# Fitting a Minibinder to an Hpt Domain

How does a small protein cover a greasy surface that is interspersed with charge? That is the problem at this site on the Hpt domain protein from Rhodobacterales. Its helices present hydrophobic side chains, which favor burial, beside charged and polar groups, which need new partners when they give up water.

Target sequence: MIDWQQVTTLRDDVGPEDFDEIVARFLQEANETTRKLAAACDPHRLEEDLHSLKGNALNLGFSALSDLCQRGEISAAGGTLDPDDLGQILSCYDASRQSFLDWYGASGAAQTEF

Starting binder, 77 residues: SEEFERMVKNMTFMELLGYVRNLVKRADAGEIERAKKIVEEILEIIKDSEDYELLKRLFYLLLEKKIEELEEEEAEQ

In silico complex, binder last:
Amino acid sequence: MIDWQQVTTLRDDVGPEDFDEIVARFLQEANETTRKLAAACDPHRLEEDLHSLKGNALNLGFSALSDLCQRGEISAAGGTLDPDDLGQILSCYDASRQSFLDWYGASGAAQTEF
Amino acid sequence: SEEFERMVKNMTFMELLGYVRNLVKRADAGEIERAKKIVEEILEIIKDSEDYELLKRLFYLLLEKKIEELEEEEAEQ
């Protein structure tokens, strides 16, 4: 689901305060992108939004999400991405985000989203 | 280039961070100075961004970590 070695390596590389800012920016951008994907008004936007979500997922070690986004990006480019595939991507993000936030809160660096 | 500048100005915070992380990760000892020059070009392009100071700090931290890693690899030979 999440590559925890990649997550902790990033935190060690940048320090805890900057890591917190990166997490905030990741959640902001990923939440916005998934909101756009859920609204799914334009098939051309699907490919672009999946590419963006894949890039964000790779940055924070969301490896399952990044794999699904890569497959979804290819399907969107071919015009073969269906609502079930998109639903699987959105569900993977929700599960990965919750798993990450559970870890993040337990580490004592938690930011509460309300 | 003008095309590169347009690309960079359209990138979000996470996209810029991801771009530079990948650039630095892939650089070997012969490539690290070129990677640093590309980072500095990016920073000049985004100097008016509200994210400038944070991205500048992050990019130099990534470069310094990579340089240290490459020096340790050389010492282990």

Every structure and binding effect here comes from computation, and none has been measured. Each round makes substitutions in the binder and compares the result with the baseline, the best design so far.

## Round 1

Does changing Phe13 to Tyr and Leu58 to Phe leave the target more firmly bound?

Result: No, far less firmly, by prediction. Tyr13 still meets target Arg25 but loses target Ile22 and a backbone hydrogen bond to target Glu29. Phe58 trades the target's Asp18 and Ile22 for its Leu10, which binder Arg21 no longer touches. The larger side chains may unseat the binder, though neither can be blamed alone. The starting design remains the baseline.

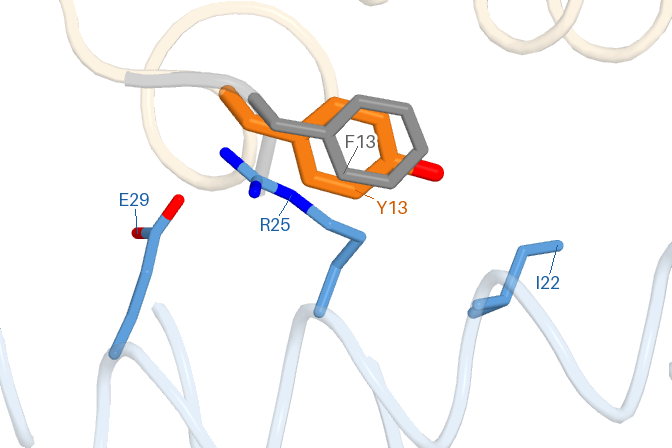
Phe13 to Tyr near target Ile22, Arg25 and Glu29, with the old side chain gray, the new one orange and target residues blue. The close-ups each come from a single predicted structure, whose polar contacts are dashed; only those that persist from model to model count as bonds in the text.

## Round 2

Does Leu54 to Pro leave binding intact?

Result: Yes, predicted binding is essentially untouched. Proline rests against target Glu21 as leucine does. Binder Arg57 gains packing with target Asp18, while binder Phe13 slips off target Ile22. Proline often strains a helix, yet no net cost shows here. We keep Leu54.

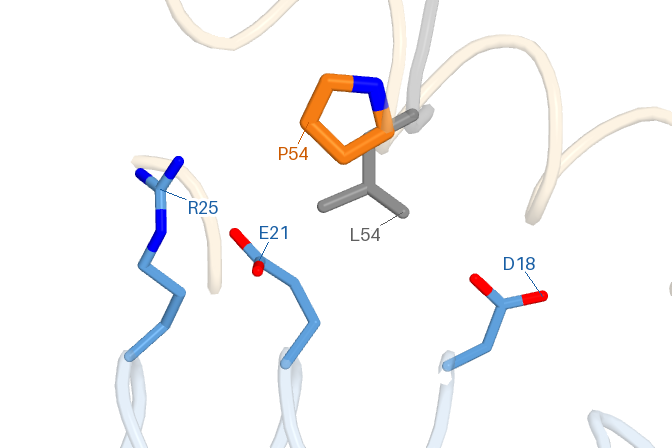
Leu54 to Pro near target Asp18, Glu21 and Arg25.

## Round 3

After Thr12 to Asn, how well does the binder bind?

Result: Probably less well, the model says. Thr12, in a loop, hydrogen-bonds to target Glu29, whereas asparagine only grazes it. The short hydroxyl side chain seems better placed for that carboxylate, and Thr12 stays.

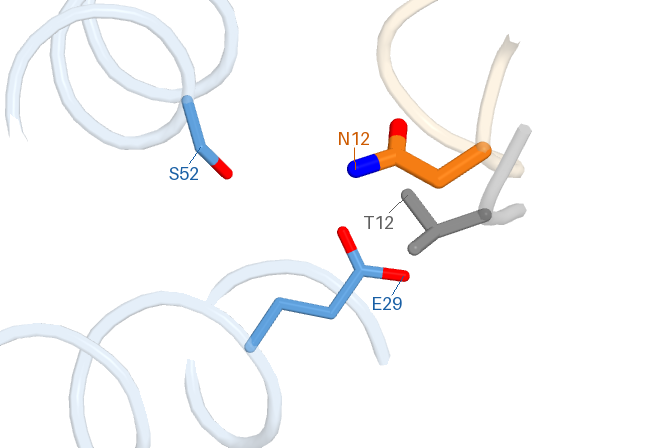
Thr12 to Asn near target Glu29 and Ser52.

## Round 4

Would you expect Thr12 to Asn, together with Glu33 to Gln, to tighten the hold?

Result: No, the computed hold is weaker. Asn12 now hydrogen-bonds to target Ser52, but target Glu29 loses its bonds to both binder position 12 and the binder's Phe13 backbone. Binder position 33 has no lasting contact either way. The new partner apparently does not compensate, so the baseline stands.

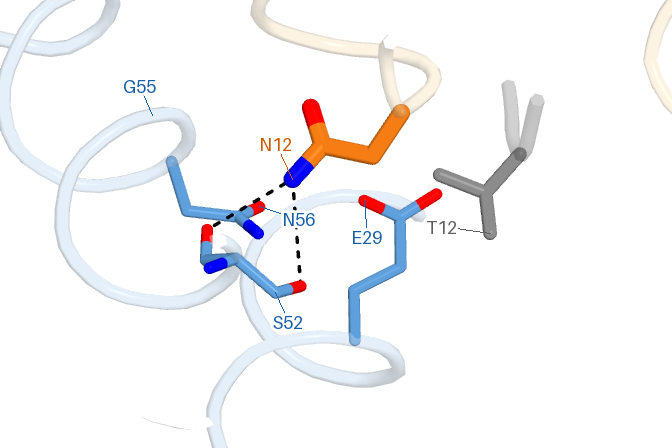
Thr12 to Asn near target Glu29, Ser52, Gly55 and Asn56.

## Round 5

Does binding survive Met14 to Asn unharmed?

Result: No, predicted binding is severely impaired. Met14, on helix 2, nestles among the target's Ile22, Arg25, Phe26, Glu29, Asn56 and Asn59. Asparagine hydrogen-bonds to the last two but gives up the first two, and binder Phe13 loses its bond to target Glu29. Polar bonds, even with new contacts elsewhere, seem a poor exchange for a long hydrophobic chain. Met14 stays.

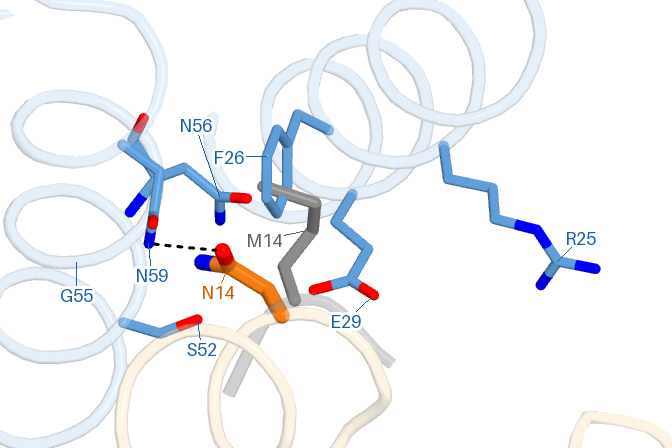
Met14 to Asn near target Arg25, Phe26, Glu29, Asn56 and Asn59.

## Round 6

After Leu54 to Phe and Arg57 to Leu, how does the binder fare?

Result: Its modelled binding is about as good as before. Phe54 spreads across target Asp18, Glu21 and Ile22, while Leu57 forfeits the salt bridge to target Asp18. Gain and loss may cancel. Neither substitution is kept.

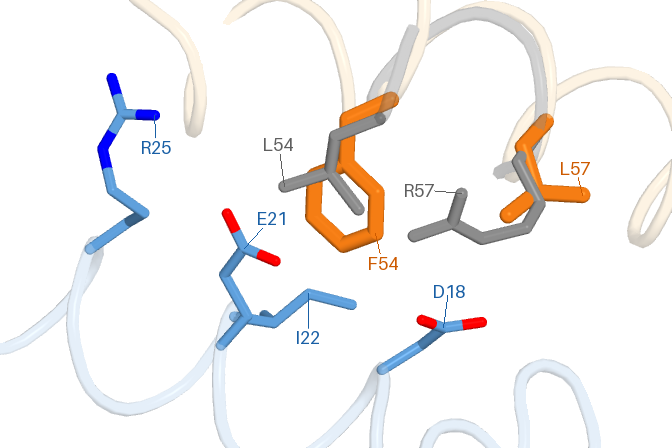
Leu54 to Phe and Arg57 to Leu near target Asp18, Glu21, Ile22 and Arg25.

## Round 7

Is the target held more firmly after Phe13 to Trp and Arg21 to Tyr?

Result: No, the predicted hold is much weaker. Trp13 hydrogen-bonds to target Glu29, but the bonds to that residue from binder Thr12 and the position 13 backbone disappear. Tyr21 exchanges hydrogen bonds with target Asn59 for one with target Asp13, and binder Arg57 gains a salt bridge to target Glu21. Disruption around target Glu29 is a plausible cause, though the pair is not separated. Both are dropped.

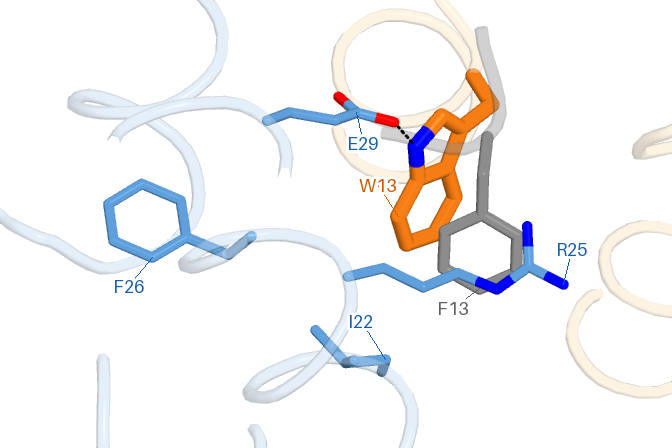
Phe13 to Trp near target Ile22, Arg25, Phe26 and Glu29.

## Round 8

Does Leu58 to Ile leave binding intact?

Result: Yes, and it improves predicted binding. On helix 4, isoleucine stays against target Asp18 and Ile22 but leaves target Val14. Its branching may fit better, although the contacts do not explain the gain. Ile58 enters the baseline.

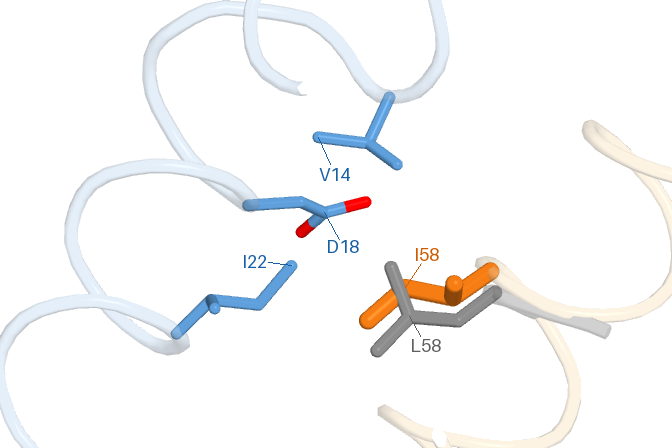
Leu58 to Ile near target Val14, Asp18 and Ile22.

## Round 9

After Leu17 to Phe and Arg21 to Tyr, how well does the binder bind?

Result: Probably better, according to the model. Leu17 reaches only target Ile22, while the aromatic ring also covers target Leu10 and Val14, plausibly burying more hydrophobic surface. Tyr21 keeps target Leu10 and again trades target Asn59 for target Asp13.

Nearby, binder Glu15 and Asn22 gain hydrogen bonds to target Ser52 and Asn59 respectively, and binder Lys25 forms a salt bridge with target Asp13. Binder Phe13 releases target Ile22, and binder Met14 releases target Asn59. The credit belongs to the pair, and both join Ile58 in the baseline.

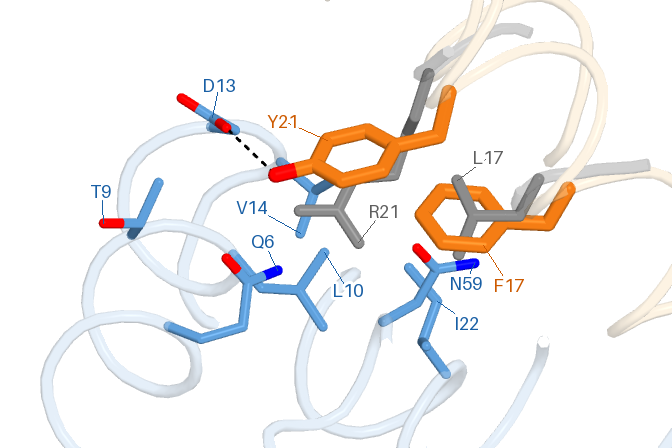
Leu17 to Phe and Arg21 to Tyr near target Leu10, Asp13, Val14, Ile22 and Asn59.

## Round 10

Do you think Asp28 to Thr gives a firmer grip than the baseline?

Result: No, the computed grip is about as firm. Neither side chain at this loop position engages the target consistently, and Asp28 stays.

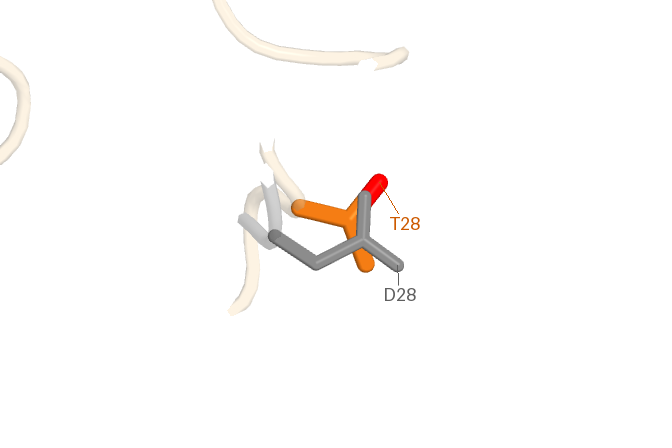
Asp28 to Thr, with no target residue close enough to draw.

## Round 11

Does Phe17 to Thr preserve binding?

Result: No, predicted binding falls sharply. Threonine loses target Leu10 and Val14 and hardly reaches target Ile22. The links from binder Asn22 to target Asn59 and binder Lys25 to target Asp13 also go. A small polar residue probably leaves the hydrophobic patch poorly covered. We keep Phe17.

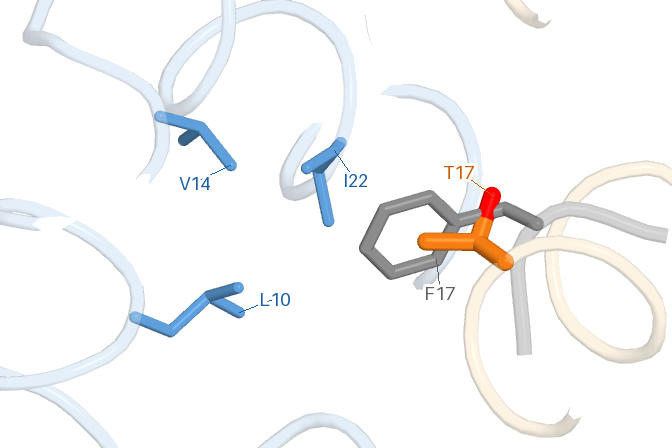
Phe17 to Thr near target Leu10, Val14 and Ile22.

## Round 12

After Glu76 to Ala, how good is binding?

Result: Predicted to be about the same. This position near the binder's C-terminus has no stable contact before or after. Binder Phe13 regains target Ile22 without evident benefit, and the baseline stands.

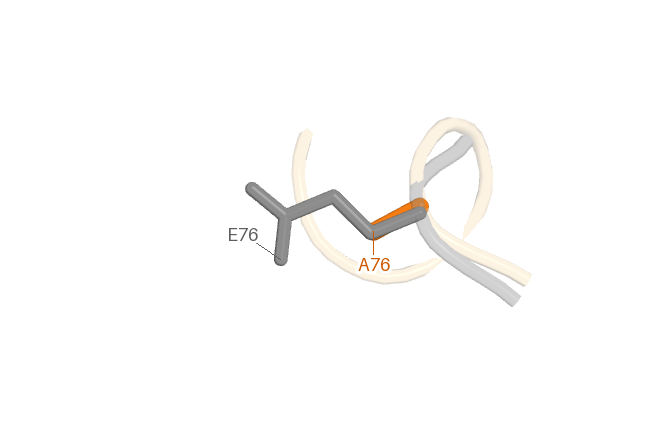
Glu76 to Ala, with no target residue in drawing range.

## Round 13

Might Glu50 to Asp secure the target more firmly?

Result: No, about as firmly in the model. Neither acid in this loop has a regular partner on the target. Contacts added elsewhere, from binder Glu15 to target Ser52 and binder Lys65 to target Asp13, make no clear difference. Glu50 stays.

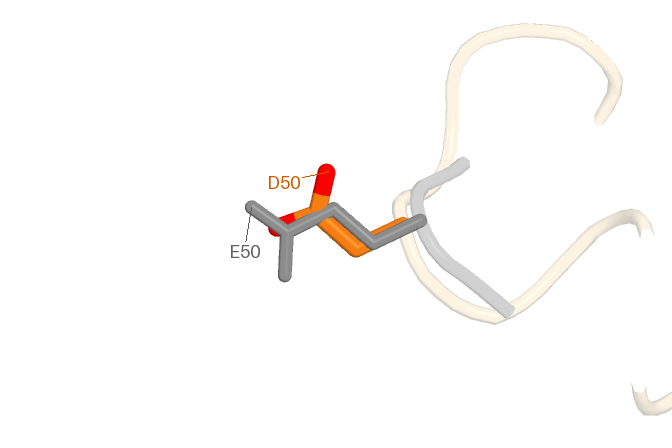
Glu50 to Asp, with no target residue near enough to show.

## Round 14

Do Phe17 to Leu and Asp51 to Ser leave binding intact?

Result: No, they impair predicted binding. Leu17 keeps target Ile22 but loses target Leu10 and Val14, while Ser51 reduces a salt bridge with target Arg25 to a hydrogen bond. Binder Glu15 and Asn22 lose their hydrogen bonds too. The lost coverage echoes round 11, but either substitution could contribute. Neither is kept.

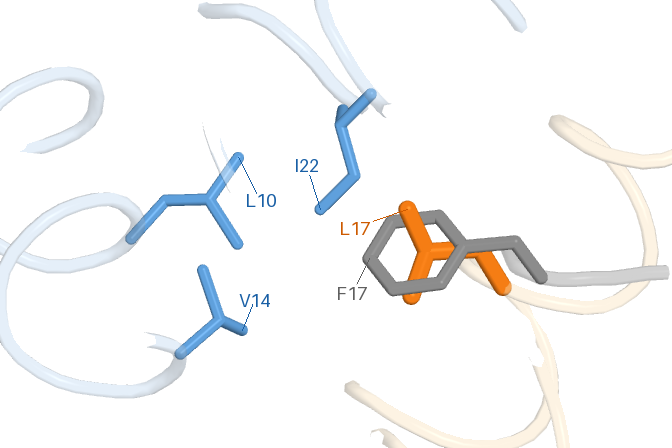
Phe17 to Leu near target Leu10, Val14 and Ile22.

## Round 15

After Lys37 to Glu, how well does the binder hold on?

Result: About as well as before, by prediction. The charge reverses, but this helix 3 position makes no sustained contact with the target, which likely explains the indifference. Lys37 stays.

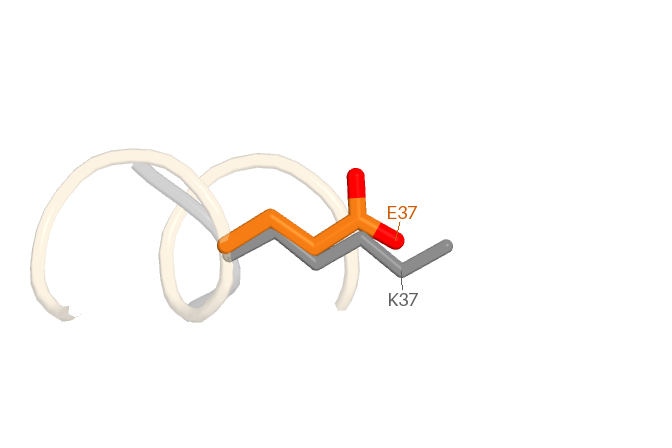
Lys37 to Glu, with no target residue close enough to draw.

## Round 16

Does Glu15 to Tyr bind the target more firmly than the baseline does?

Result: No, less firmly in the model. Glutamate's hydrogen bond to target Ser52 is lost, and the ring only brushes target His51 and Asn59. Binder Asn22 also loses target Asn59. Contacts gained elsewhere apparently cannot replace these polar links, so Glu15 stays.

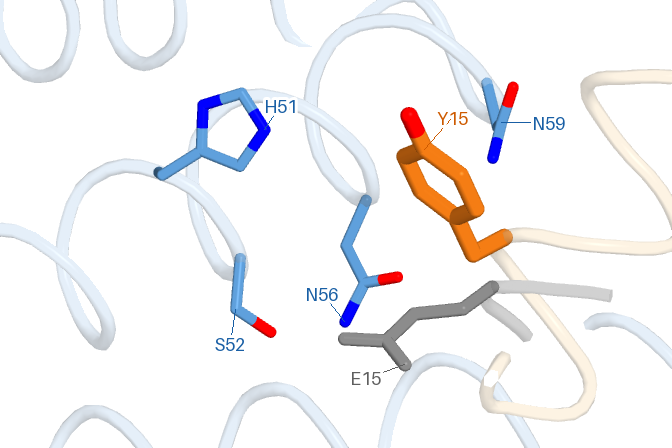
Glu15 to Tyr near target His51, Ser52, Asn56 and Asn59.

## Round 17

Is binding preserved after Glu72 to Ala?

Result: Yes, computed binding is essentially unchanged. Neither residue at this helix 4 position settles against the target. Binder Glu15 and Lys65 add the same contacts as in round 13, again to little effect. The baseline stands.

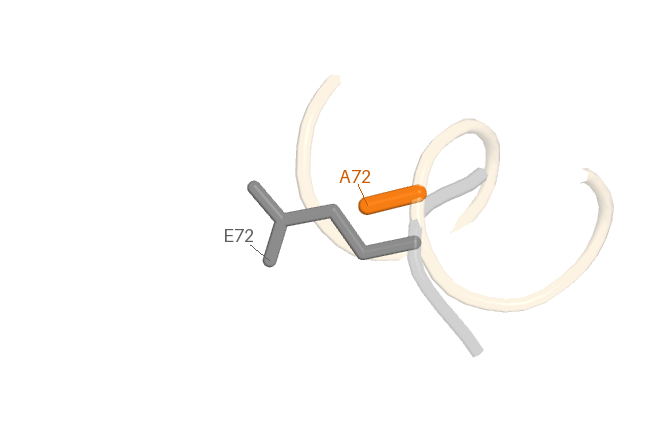
Glu72 to Ala, with no target residue in drawing range.

## Round 18

After Arg26 to Ala and Glu50 to Asp, where does binding stand?

Result: Probably about where it was, the model says. Neither position holds a steady contact. Binder Asn22 loses its hydrogen bond to target Asn59, suggesting that this bond alone matters little. Neither substitution is carried forward.

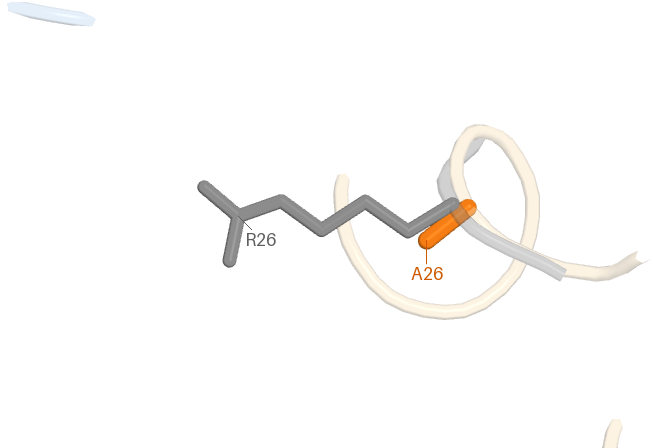
Arg26 to Ala, with no target residue near enough to show.

## Round 19

Do Met14 to Leu and Arg57 to Leu strengthen the hold?

Result: No, the predicted hold is far weaker. Leu14 loses target Ile22, the backbones of binder positions 13 and 14 both release target Glu29, and Leu57 gives up the salt bridge to target Asp18. Round 6 tolerates Leu57, which casts suspicion on Leu14, although Phe54 may compensate there. Both are dropped.

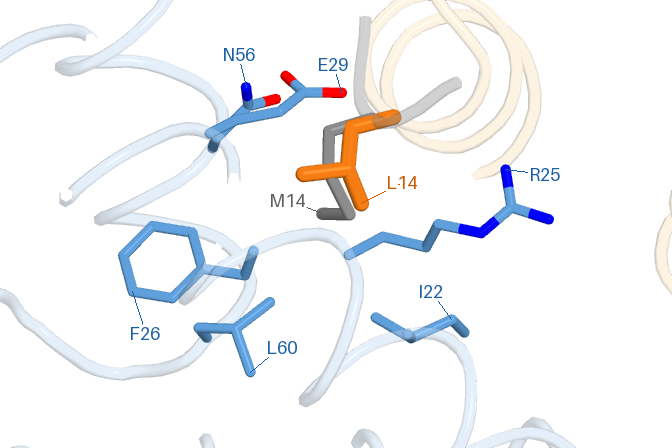
Met14 to Leu near target Ile22, Arg25, Phe26, Glu29, Asn56 and Leu60.

## What this target wants

The best design carries Leu58 to Ile, Leu17 to Phe and Arg21 to Tyr. It is predicted to bind far better than the start, with a confidently modelled interface.

Final sequence: SEEFERMVKNMTFMELFGYVYNLVKRADAGEIERAKKIVEEILEIIKDSEDYELLKRIFYLLLEKKIEELEEEEAEQ

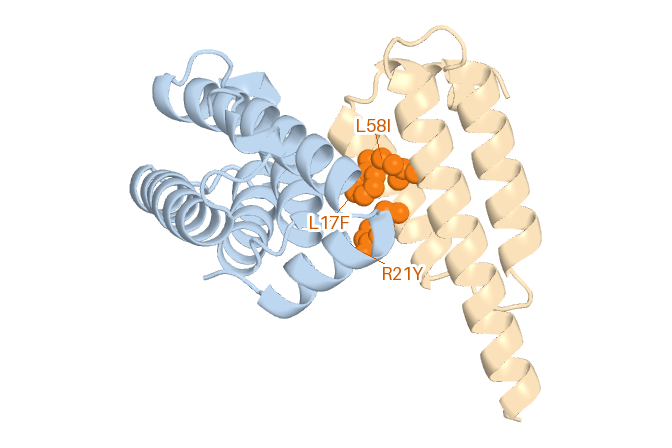
The final complex, with the target pale blue, the binder pale orange and side chains that differ from the start as orange spheres.

The predictions favor a hydrophobic center built from binder helices 2 and 4. It calls for a long, flexible methionine at 14 against target Ile22 and Phe26, a phenylalanine at 17 spanning target Leu10, Val14 and Ile22, and an isoleucine at 58 beside target Asp18 and Ile22.

Around that center, they favor well-placed polar partners. Target Glu29 takes hydrogen bonds from binder Thr12 and the backbones of binder Phe13 and Met14, and every variant that loses one is predicted to bind worse. Binder Glu15 serves target Ser52, while binder Tyr21, Lys25 and Lys65 engage target Asp13. Salt bridges join binder Asp51 to target Arg25 and binder Arg57 to target Asp18, though neither is tested alone.

The predictions argue against small polar residues at binder positions 14 and 17, asparagine at 12 and tyrosine at 15, and they suggest caution with larger rings at 13. Position 54 appears tolerant, and substitutions away from the interface offer little. Above all, they favor covering the target's hydrophobic patch while preserving the hydrogen bonds to its Glu29.